Interviewer: The target is L-dopachrome isomerase from Clostridia: MPYCEILTTTKVEKAEEMKLNHEIARIIEQIPGKSERWVMTHIQDETRMAFAGTNAAPAAMITVKTFGELAPEQYDMLTKSFCQSAAQLLKVPSDRLYVTYEPITHWGWDGANF

The starting antibody Fv, numbered sequentially along each chain, is: VH: EVQLVQSGAEVKKPGASVKVSCKASGYTYTDDENYWVRQAPGQGLEWIGEIYPLKRYINFNEKFKSRATLTVDTSTSTAYLELSSLRSEDTAVYYCARGSSMAYWGQGTLVTVSS VL: DIQMTQSPSSLSASVGDRVTITCKASQNIYYRLAWFQQKPGKAPKGLIRSADLLQSGVPSRFSGSGSGTDFTLTISSLQPEDFATYYCQQSEGPPFTFGQGTKVEIK

The predicted pose of the binder on its target:
């Protein structure tokens, strides 16, 4: 059920894309009851972004949608993990990215809503 | 603090059915996953199947598909496994498990099938 | 079905020993492997998920490694409470099969 979207100014090579997909899933599975089997990932690289008045440095936007709300400590854990992974896998400093969370009340799959 | 409490031991004759319950409590941050596993005496673990009530998704080990029924009563947070046409080789401890990677397990329910 | 084969089937070890248990999948399961501990008369308990991620409350002497088809559970310094049977389980695809188990006994 989780959907994770990454928009990044940096290039993500095919080999790195597989590593990134695995890392996203491992991060999300830190939440009990969230399984990679139901995680969808979406990566858009080489996007145009400005942050803090400049587009001369790497930047990224990470959006996580979940069915329903998480606990505050779970959001904290996810943010720490995503920021660490962005430095390594996206080559984006943690102070040049946002992570946002959207709890979704209506989620459809296979012809019906949850 | 998630806790899974299963129904008590059962003794059945061949050809009968058994229904094992698994009630969850403290289950606030756990997803839709419900698993069933069994263990015959002195043997290893055998995956029976899974049910996701929100997703309306049920999947079985083919071995059990014709004889097993999985249901969940979401109002009571109780999962059920029903196994019909019992044979002596169905004698086992039946476990429910929930959460990603089967993080939470019930205490097990011994089902004995003997004539 | 994906078959999971554990080695050894049993072993004897002393407190303080380093113990290594292996699990081999019949096909690529990437990192989708969990390790469980079971003591006699008890339900299994999760130790490791996603090949190398410790479950909450599991002592750091437990570690997991591997990817693809070959996986390892290591207990760096065996403790008295670690004498149990250990199972691997793949989560790549249903049926989510278990290894046959490895019994760790006191020497």
């Amino acid at each position: 059920m989780p959907y994770c979207e990454i928009l990044t100014t940096t290039k993500v090579e095919k080999a790195e894309e597989m590593k990134l997909n695995h890392e996203i899933a491992r991060i999300i599975e830190q939440i009990p009851g969230k399984s990679e089997r139901w995680v969808m990932t979406h990566i858009q690289d080489e996007t145009r972004m400005a942050f803090a008045g400049t587009n001369a440095a790497p930047a990224a936007m990470i959006t996580v949608k979940t069915f329903g709300e998480l606990a505050p400590e779970q959001y904290d854990m996810l943010t720490k993990s995503f920021c660490q992974s962005a430095a390594q896998l996206l080559k984006v400093p943690s102070d040049r990215l946002y992570v946002t969370y959207e709890p979704i009340t209506h989620w459809g799959w296979d012809g019906a809503n949850f | 603090e998630v806790q899974l409490v299963q129904s008590g031991a059962e003794v059945k004759k061949p050809g009968a059915s058994v229904k094992v319950s698994c009630k969850a409590s403290g289950y606030t941050y756990t997803d839709d996953e419900n698993y069933w596993v069994r263990q015959a005496p002195g043997q290893g673990l055998e995956w029976i199947g899974e049910i996701y009530p929100l997703k309306r998704y049920i999947n079985f080990n083919e071995k059990f598909k014709s004889r097993a029924t999985l249901t969940v009563d979401t109002s009571t947070s109780t999962a059920y496994l029903e196994l019909s046409s019992l044979r002596s080789e169905d004698t086992a401890v039946y476990y429910c498990a929930r959460g990603s990677s089967m993080a939470y397990w019930g205490q097990g329910t011994l089902v004995t099938v003997s004539s | 079905d994906i078959q999971m084969t554990q080695s050894p089937s049993s072993l004897s070890a002393s407190v303080g020993d380093r113990v290594t248990i292996t699990c081999k999948a019949s096909q690529n399961i990437y990192y989708r492997l969990a390790w469980f501990q079971q003591k006699p008369g008890k339900a299994p308990k999760g130790l490791i998920r996603s090949a190398d991620l410790l479950q909450s409350g599991v002592p750091s002497r437990f570690s997991g490694s591997g990817s693809g088809t070959d996986f390892t559970l290591t207990i760096s310094s065996l403790q008295p409470e670690d004498f149990a049977t250990y199972y691997c389980q793949q989560s790549e695809g249903p049926p989510f099969t278990f290894g046959q188990g490895t019994k760790v006994e006191i020497k």

Designer: All structures and binding effects here are computed, not measured.

Interviewer: The first step pairs heavy-chain R56K with light-chain R32E. What do those arginines do?

Designer: R56 hydrogen-bonds to the target's N113 backbone, and R32 forms a salt bridge with target E36. The pair is predicted to diminish binding. No reliable pose emerges, but a glutamate facing E36 would plausibly repel it.

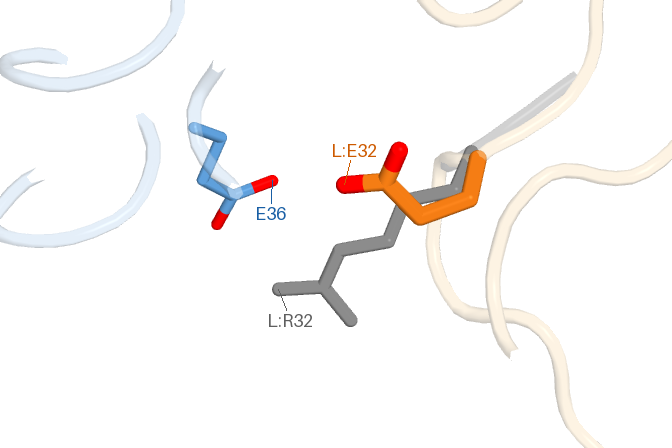
Light-chain R32E overlaid on the earlier pose near target E36, with the old side chain gray, the new orange and target residues blue. These views use one predicted model apiece and draw its polar contacts as dashes; the text follows the consensus of the predictions, so the two can differ.

Interviewer: What about heavy-chain K55W and S100Q?

Designer: K55 rests against target M1, W38, W109 and F114, while S100 grazes target E29 and G33 through S35. This variant underperforms in silico. Its placement is uncertain, leaving the cause open.

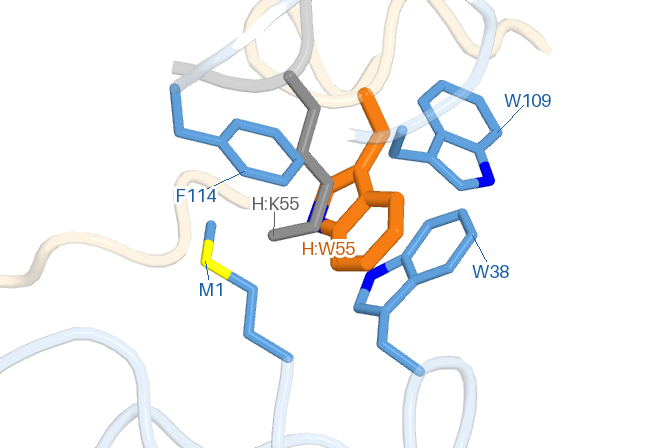
Heavy-chain K55W with target M1, W38, W109 and F114.

Interviewer: And heavy-chain D31N with R56D?

Designer: D31 brushes target P32 and G33, and R56 has its backbone bond. Predicted binding diminishes, with no dependable structure to explain why.

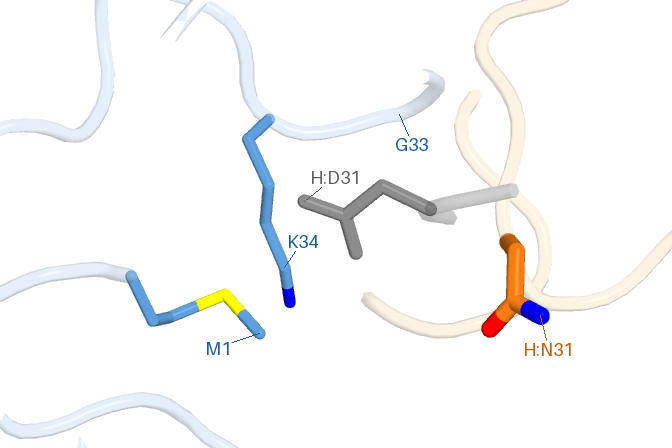
Heavy-chain D31N with target M1, G33 and K34.

Interviewer: How do heavy-chain E33Q and E50D fare?

Designer: E33 skims target G33 and S35, and E50 pairs with target R37. The variant badly underperforms in silico. The pose is unresolved, though a shorter aspartate might not reach R37.

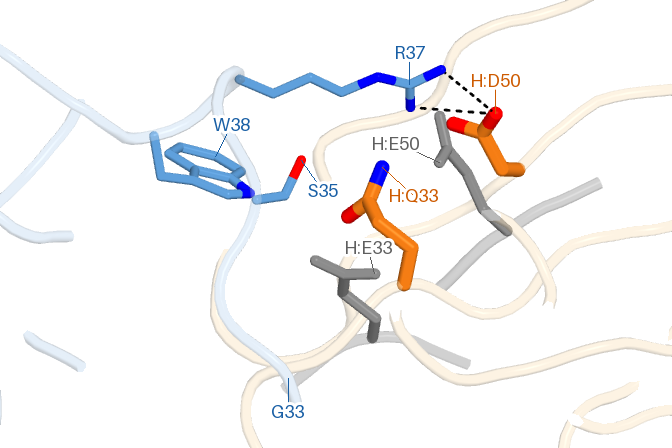
Heavy-chain E33Q and E50D with target G33, S35, R37 and W38.

Interviewer: Next come heavy-chain R56K and S100D with light-chain D52F.

Designer: Besides the heavy-chain contacts already described, this involves D52's salt bridge to target R26. It is predicted to diminish binding sharply. No pose is trustworthy, but aspartate at 100 could sit unfavorably near target E29.

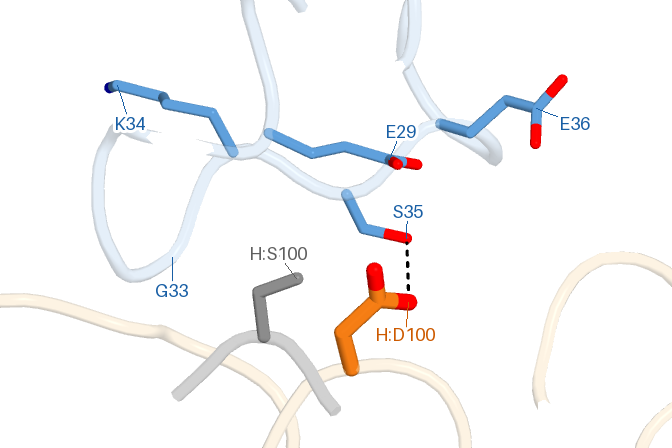
Heavy-chain S100D with target E29 and G33 through E36.

Interviewer: What of heavy-chain R56N and G99L with light-chain F96I?

Designer: R56 bonds to target N113, G99 has no lasting contact, and F96 lies against target R37. The trio underperforms heavily in silico, without a credible pose. Every R56 replacement has come with a loss, though never tested alone.

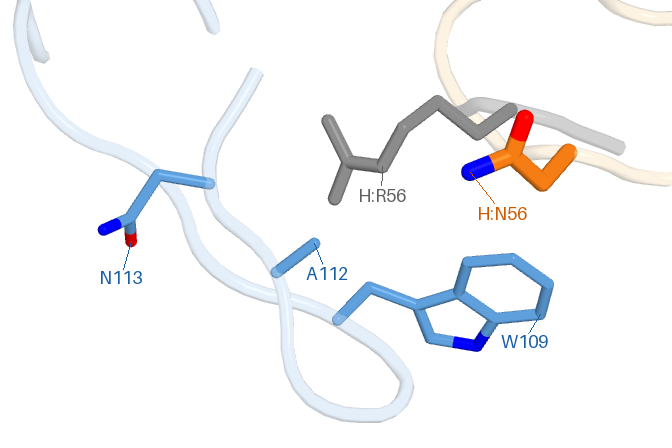
Heavy-chain R56N with target W109, A112 and N113.

Interviewer: And heavy-chain Y52D and S100R with light-chain S50N?

Designer: Y52 hydrogen-bonds to target R37 and leans on W38, S100 makes only glancing contact, and S50 bonds to target R26 and E29. Predicted binding diminishes greatly. The geometry is uncertain, but losing the ring against W38 may contribute.

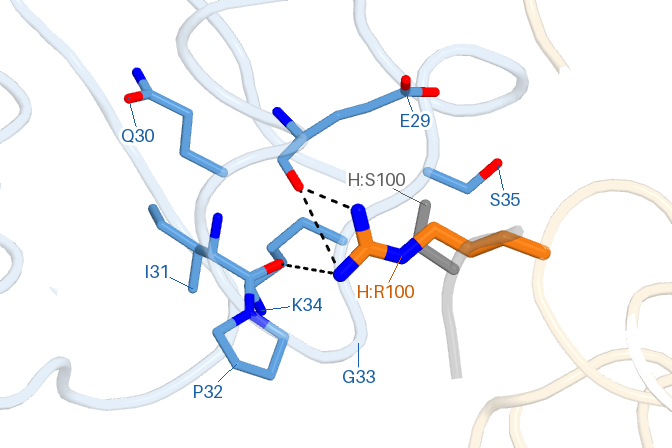
Heavy-chain S100R with target E29 through S35.

Interviewer: What happens with heavy-chain E33F and K55R?

Designer: E33 hardly meets the target, while K55 lies among its M1, W38, W109 and F114. The pair is predicted to boost binding and becomes the current lead. F33 packs against target R37 and W38, and R55 hydrogen-bonds to the target's W109 and A112 backbones. These gains probably outweigh heavy-chain Y52's lost bond to R37.

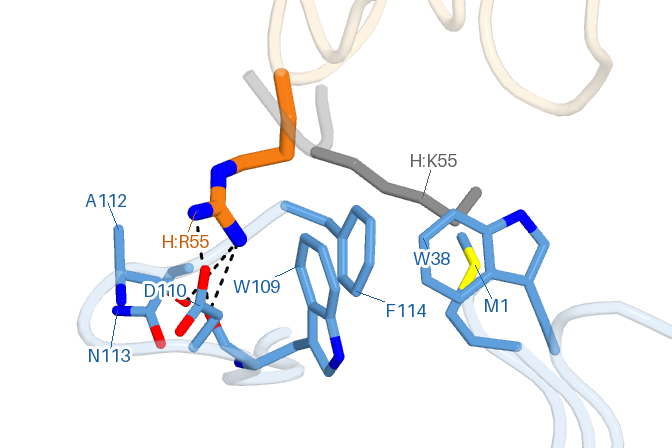
Heavy-chain K55R with target M1, W38, W109, A112 and F114.

Interviewer: Suppose heavy-chain R55K accompanies light-chain F96Y?

Designer: R55 holds those backbone bonds, and F96 contacts target R37. This underperforms the current lead in silico. Y96 adds a hydrogen bond to R37, but lysine loses the backbone bonds, suggesting that arginine's branched set of donors matters beyond its charge.

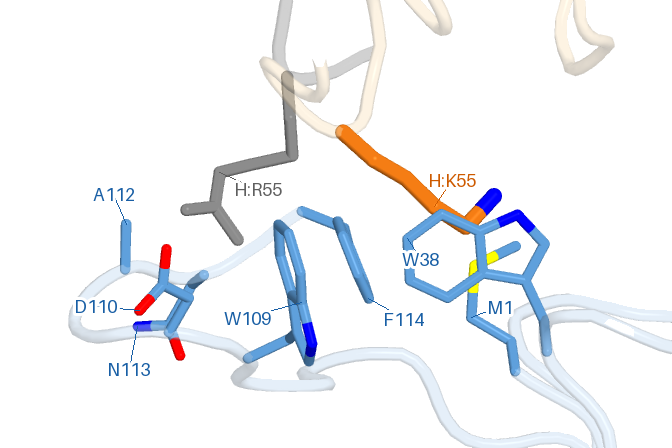
Heavy-chain R55K with target M1, W38, W109, A112 and F114.

Interviewer: How about heavy-chain Y57K and light-chain L53R?

Designer: Y57 sits against target W38 and W109, and L53 against target R26. The variant outperforms in silico and takes over as the current lead. Both neighborhoods offer an acid, which likely explains it: K57 forms a salt bridge with target D110, and R53 with target E29. Heavy-chain Y35 also gains a hydrogen bond to target R37.

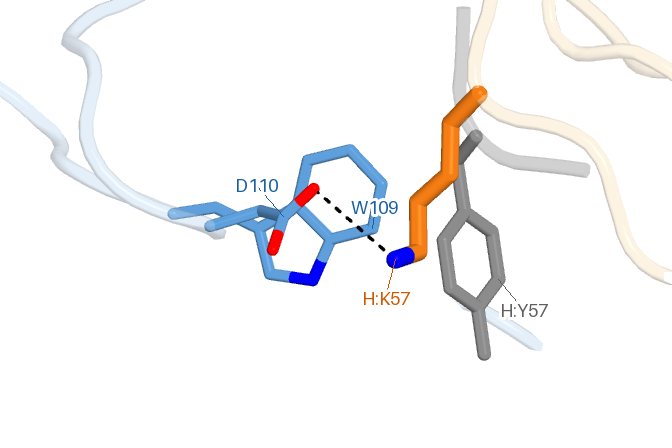
Heavy-chain Y57K with target W109 and D110, the old binder overlaid on the new pose.

Interviewer: Then light-chain Y31W and D52T?

Designer: Y31 lies along the target's M18, N21 and H22, hydrogen-bonding to the N21 backbone and to E36. D52 now just grazes target H22. These mutations are predicted to diminish binding. Tryptophan keeps the E36 bond but loses the N21 bond and M18 contact, and T52 drifts free, so the fit seems looser.

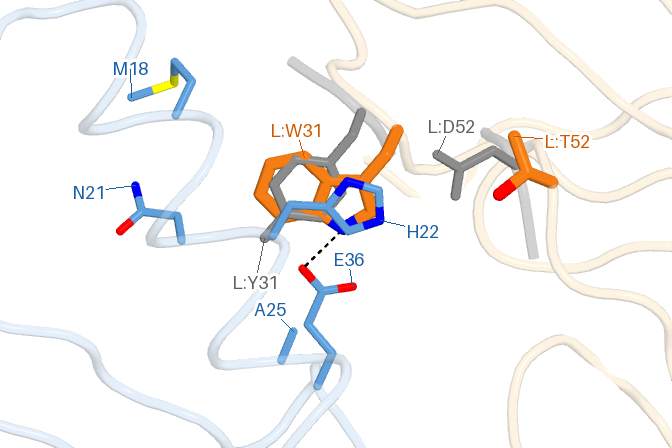
Light-chain Y31W and D52T with target M18, N21, H22 and E36.

Interviewer: What about heavy-chain K57M with light-chain Y30P?

Designer: K57 pairs with target D110, and Y30 touches target M18. The combination underperforms in silico. The pose shifts, methionine packs against target W38 and W109 without a salt bridge, and proline leaves M18. Either loss could be responsible.

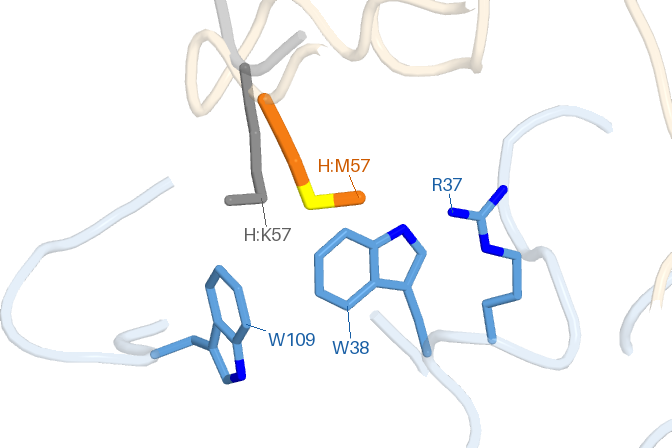
Heavy-chain K57M with target R37, W38 and W109, the old binder overlaid on the new pose.

Interviewer: And heavy-chain Y52D with light-chain R49K?

Designer: Y52 nestles against target W38 and W109, while R49 pairs with target E29. A large drop in binding is predicted. K49 keeps its salt bridge, but D52 trades ring packing for a hydrogen bond to W38, and the binder moves. The missing aromatic is the likelier cause.

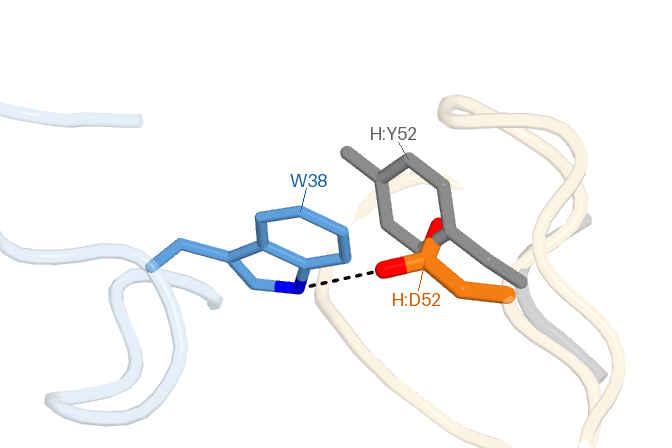
Heavy-chain Y52D with target W38, the old binder overlaid on the new pose.

Interviewer: The next step combines heavy-chain S100N with light-chain Y30D and Q55E.

Designer: S100 skims target E29 and S35, Y30 contacts target M18, and Q55 has no stable partner. The set is predicted to boost binding, making it the current lead. N100 hydrogen-bonds to the target's S35 and K34 backbone, D30 still touches M18, and E55 stays unengaged. The amide seems well matched to this polar loop, though its contribution isn't isolated.

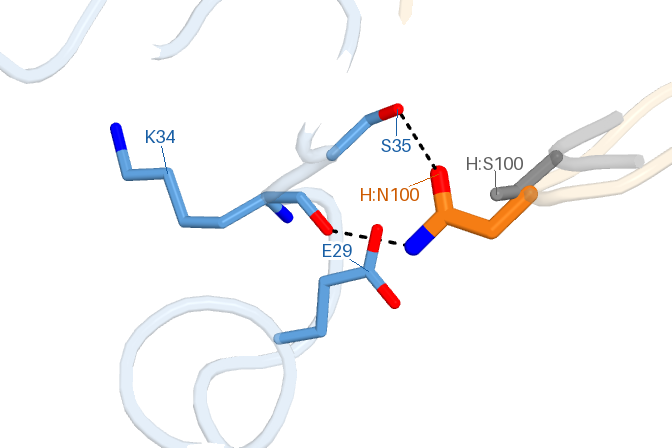
Heavy-chain S100N with target E29, K34 and S35.

Interviewer: What follows from light-chain Y31F and D52Q?

Designer: Y31 bonds to target N21 and E36, and D52 now bonds to target H22. The pair underperforms markedly in silico. Q52 preserves its bond, whereas F31 loses both and retains only H22 packing, which points to the tyrosine hydroxyl.

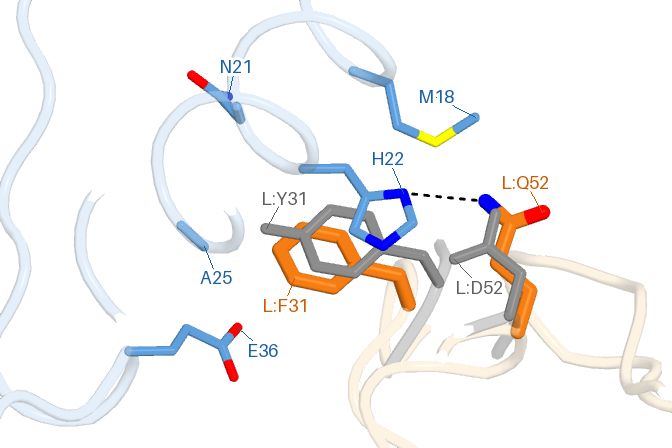
Light-chain Y31F and D52Q with target M18, N21, H22 and E36.

Interviewer: And heavy-chain F33Y with N59E?

Designer: F33 packs against target R37 and W38, and N59 only brushes R37. Predicted binding is essentially unchanged, so the current lead stays. Y33 packs the same way and E59 finds no partner, suggesting that the ring is what counts.

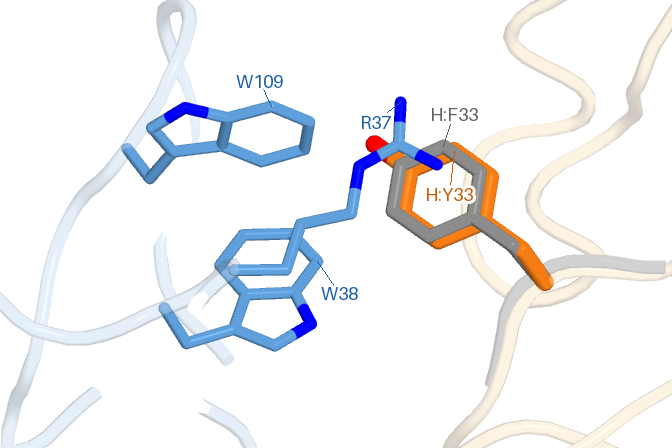
Heavy-chain F33Y with target R37, W38 and W109.

Interviewer: How do heavy-chain D31Y and Y52F do?

Designer: D31 has no persistent contact, while Y52 meets target W38, W109 and F114. This variant outperforms in silico and becomes the current lead. F52 keeps those contacts, and Y31 reaches target M1, W38, F67 and F114, also bonding to W38 through its own backbone. Covering that hydrophobic patch probably supplies the gain.

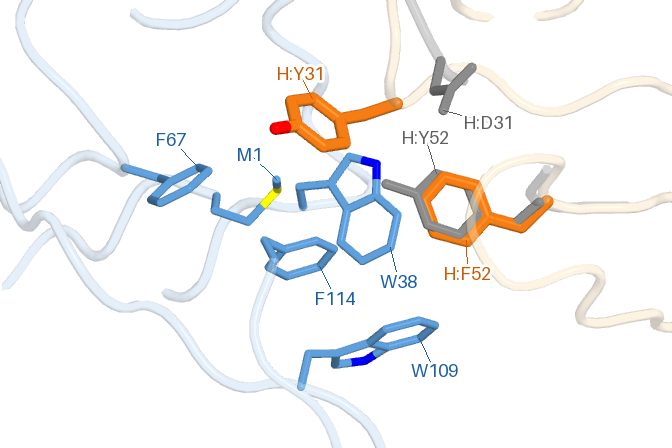
Heavy-chain Y52F and D31Y with target M1, W38, F67, W109 and F114.

Interviewer: What about heavy-chain R55S with light-chain Y31Q?

Designer: R55 bonds to the target's W109 and A112 backbones, and Y31 to target N21 and E36. The changes are predicted to diminish binding severely. S55 bonds to target D110 instead, heavy-chain K57 loses its salt bridge there, and Q31 touches only target H22. Weakening two separate anchors likely explains the size of the drop.

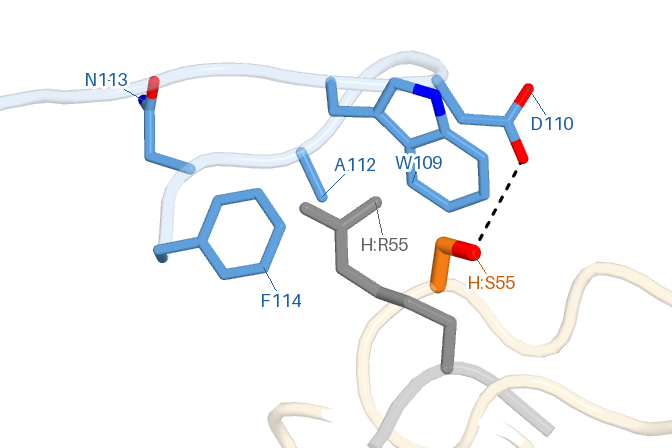
Heavy-chain R55S with target W109, D110, A112, N113 and F114.

Interviewer: Which design comes out best overall?

Designer: The one carrying heavy-chain D31Y, E33F, Y52F, K55R, Y57K and S100N, plus light-chain Y30D, L53R and Q55E. It far outperforms the start in silico, with a confidently predicted interface: VH: EVQLVQSGAEVKKPGASVKVSCKASGYTYTYDFNYWVRQAPGQGLEWIGEIFPLRRKINFNEKFKSRATLTVDTSTSTAYLELSSLRSEDTAVYYCARGNSMAYWGQGTLVTVSS VL: DIQMTQSPSSLSASVGDRVTITCKASQNIDYRLAWFQQKPGKAPKGLIRSADRLESGVPSRFSGSGSGTDFTLTISSLQPEDFATYYCQQSEGPPFTFGQGTKVEIK

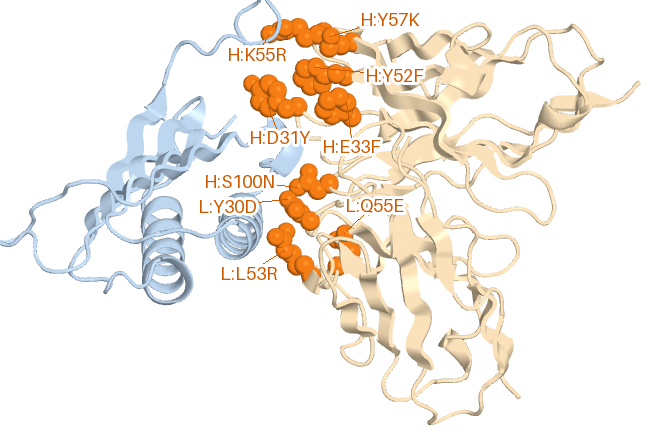
The final complex, with the target pale blue, the binder pale orange and side chains differing from the start as orange spheres.

Interviewer: So what does this target want from a binder?

Designer: The predictions favor aromatics at heavy-chain 31, 33 and 52 around target W38, and arginine at heavy-chain 55 for the backbone of the target's W109 loop. They favor complementary charges: heavy-chain K57 for target D110, heavy-chain E50 for target R37, light-chain R32 for target E36, and light-chain R49 and R53 for target E29. Heavy-chain N100 and light-chain Y31 supply well-placed hydrogen bonds.

They argue against acids facing the target's glutamates, aspartate at heavy-chain 52, shorter side chains at heavy-chain 55, and replacing light-chain Y31, even with another aromatic. Since the mutations always come in groups, each single-position preference remains an inference.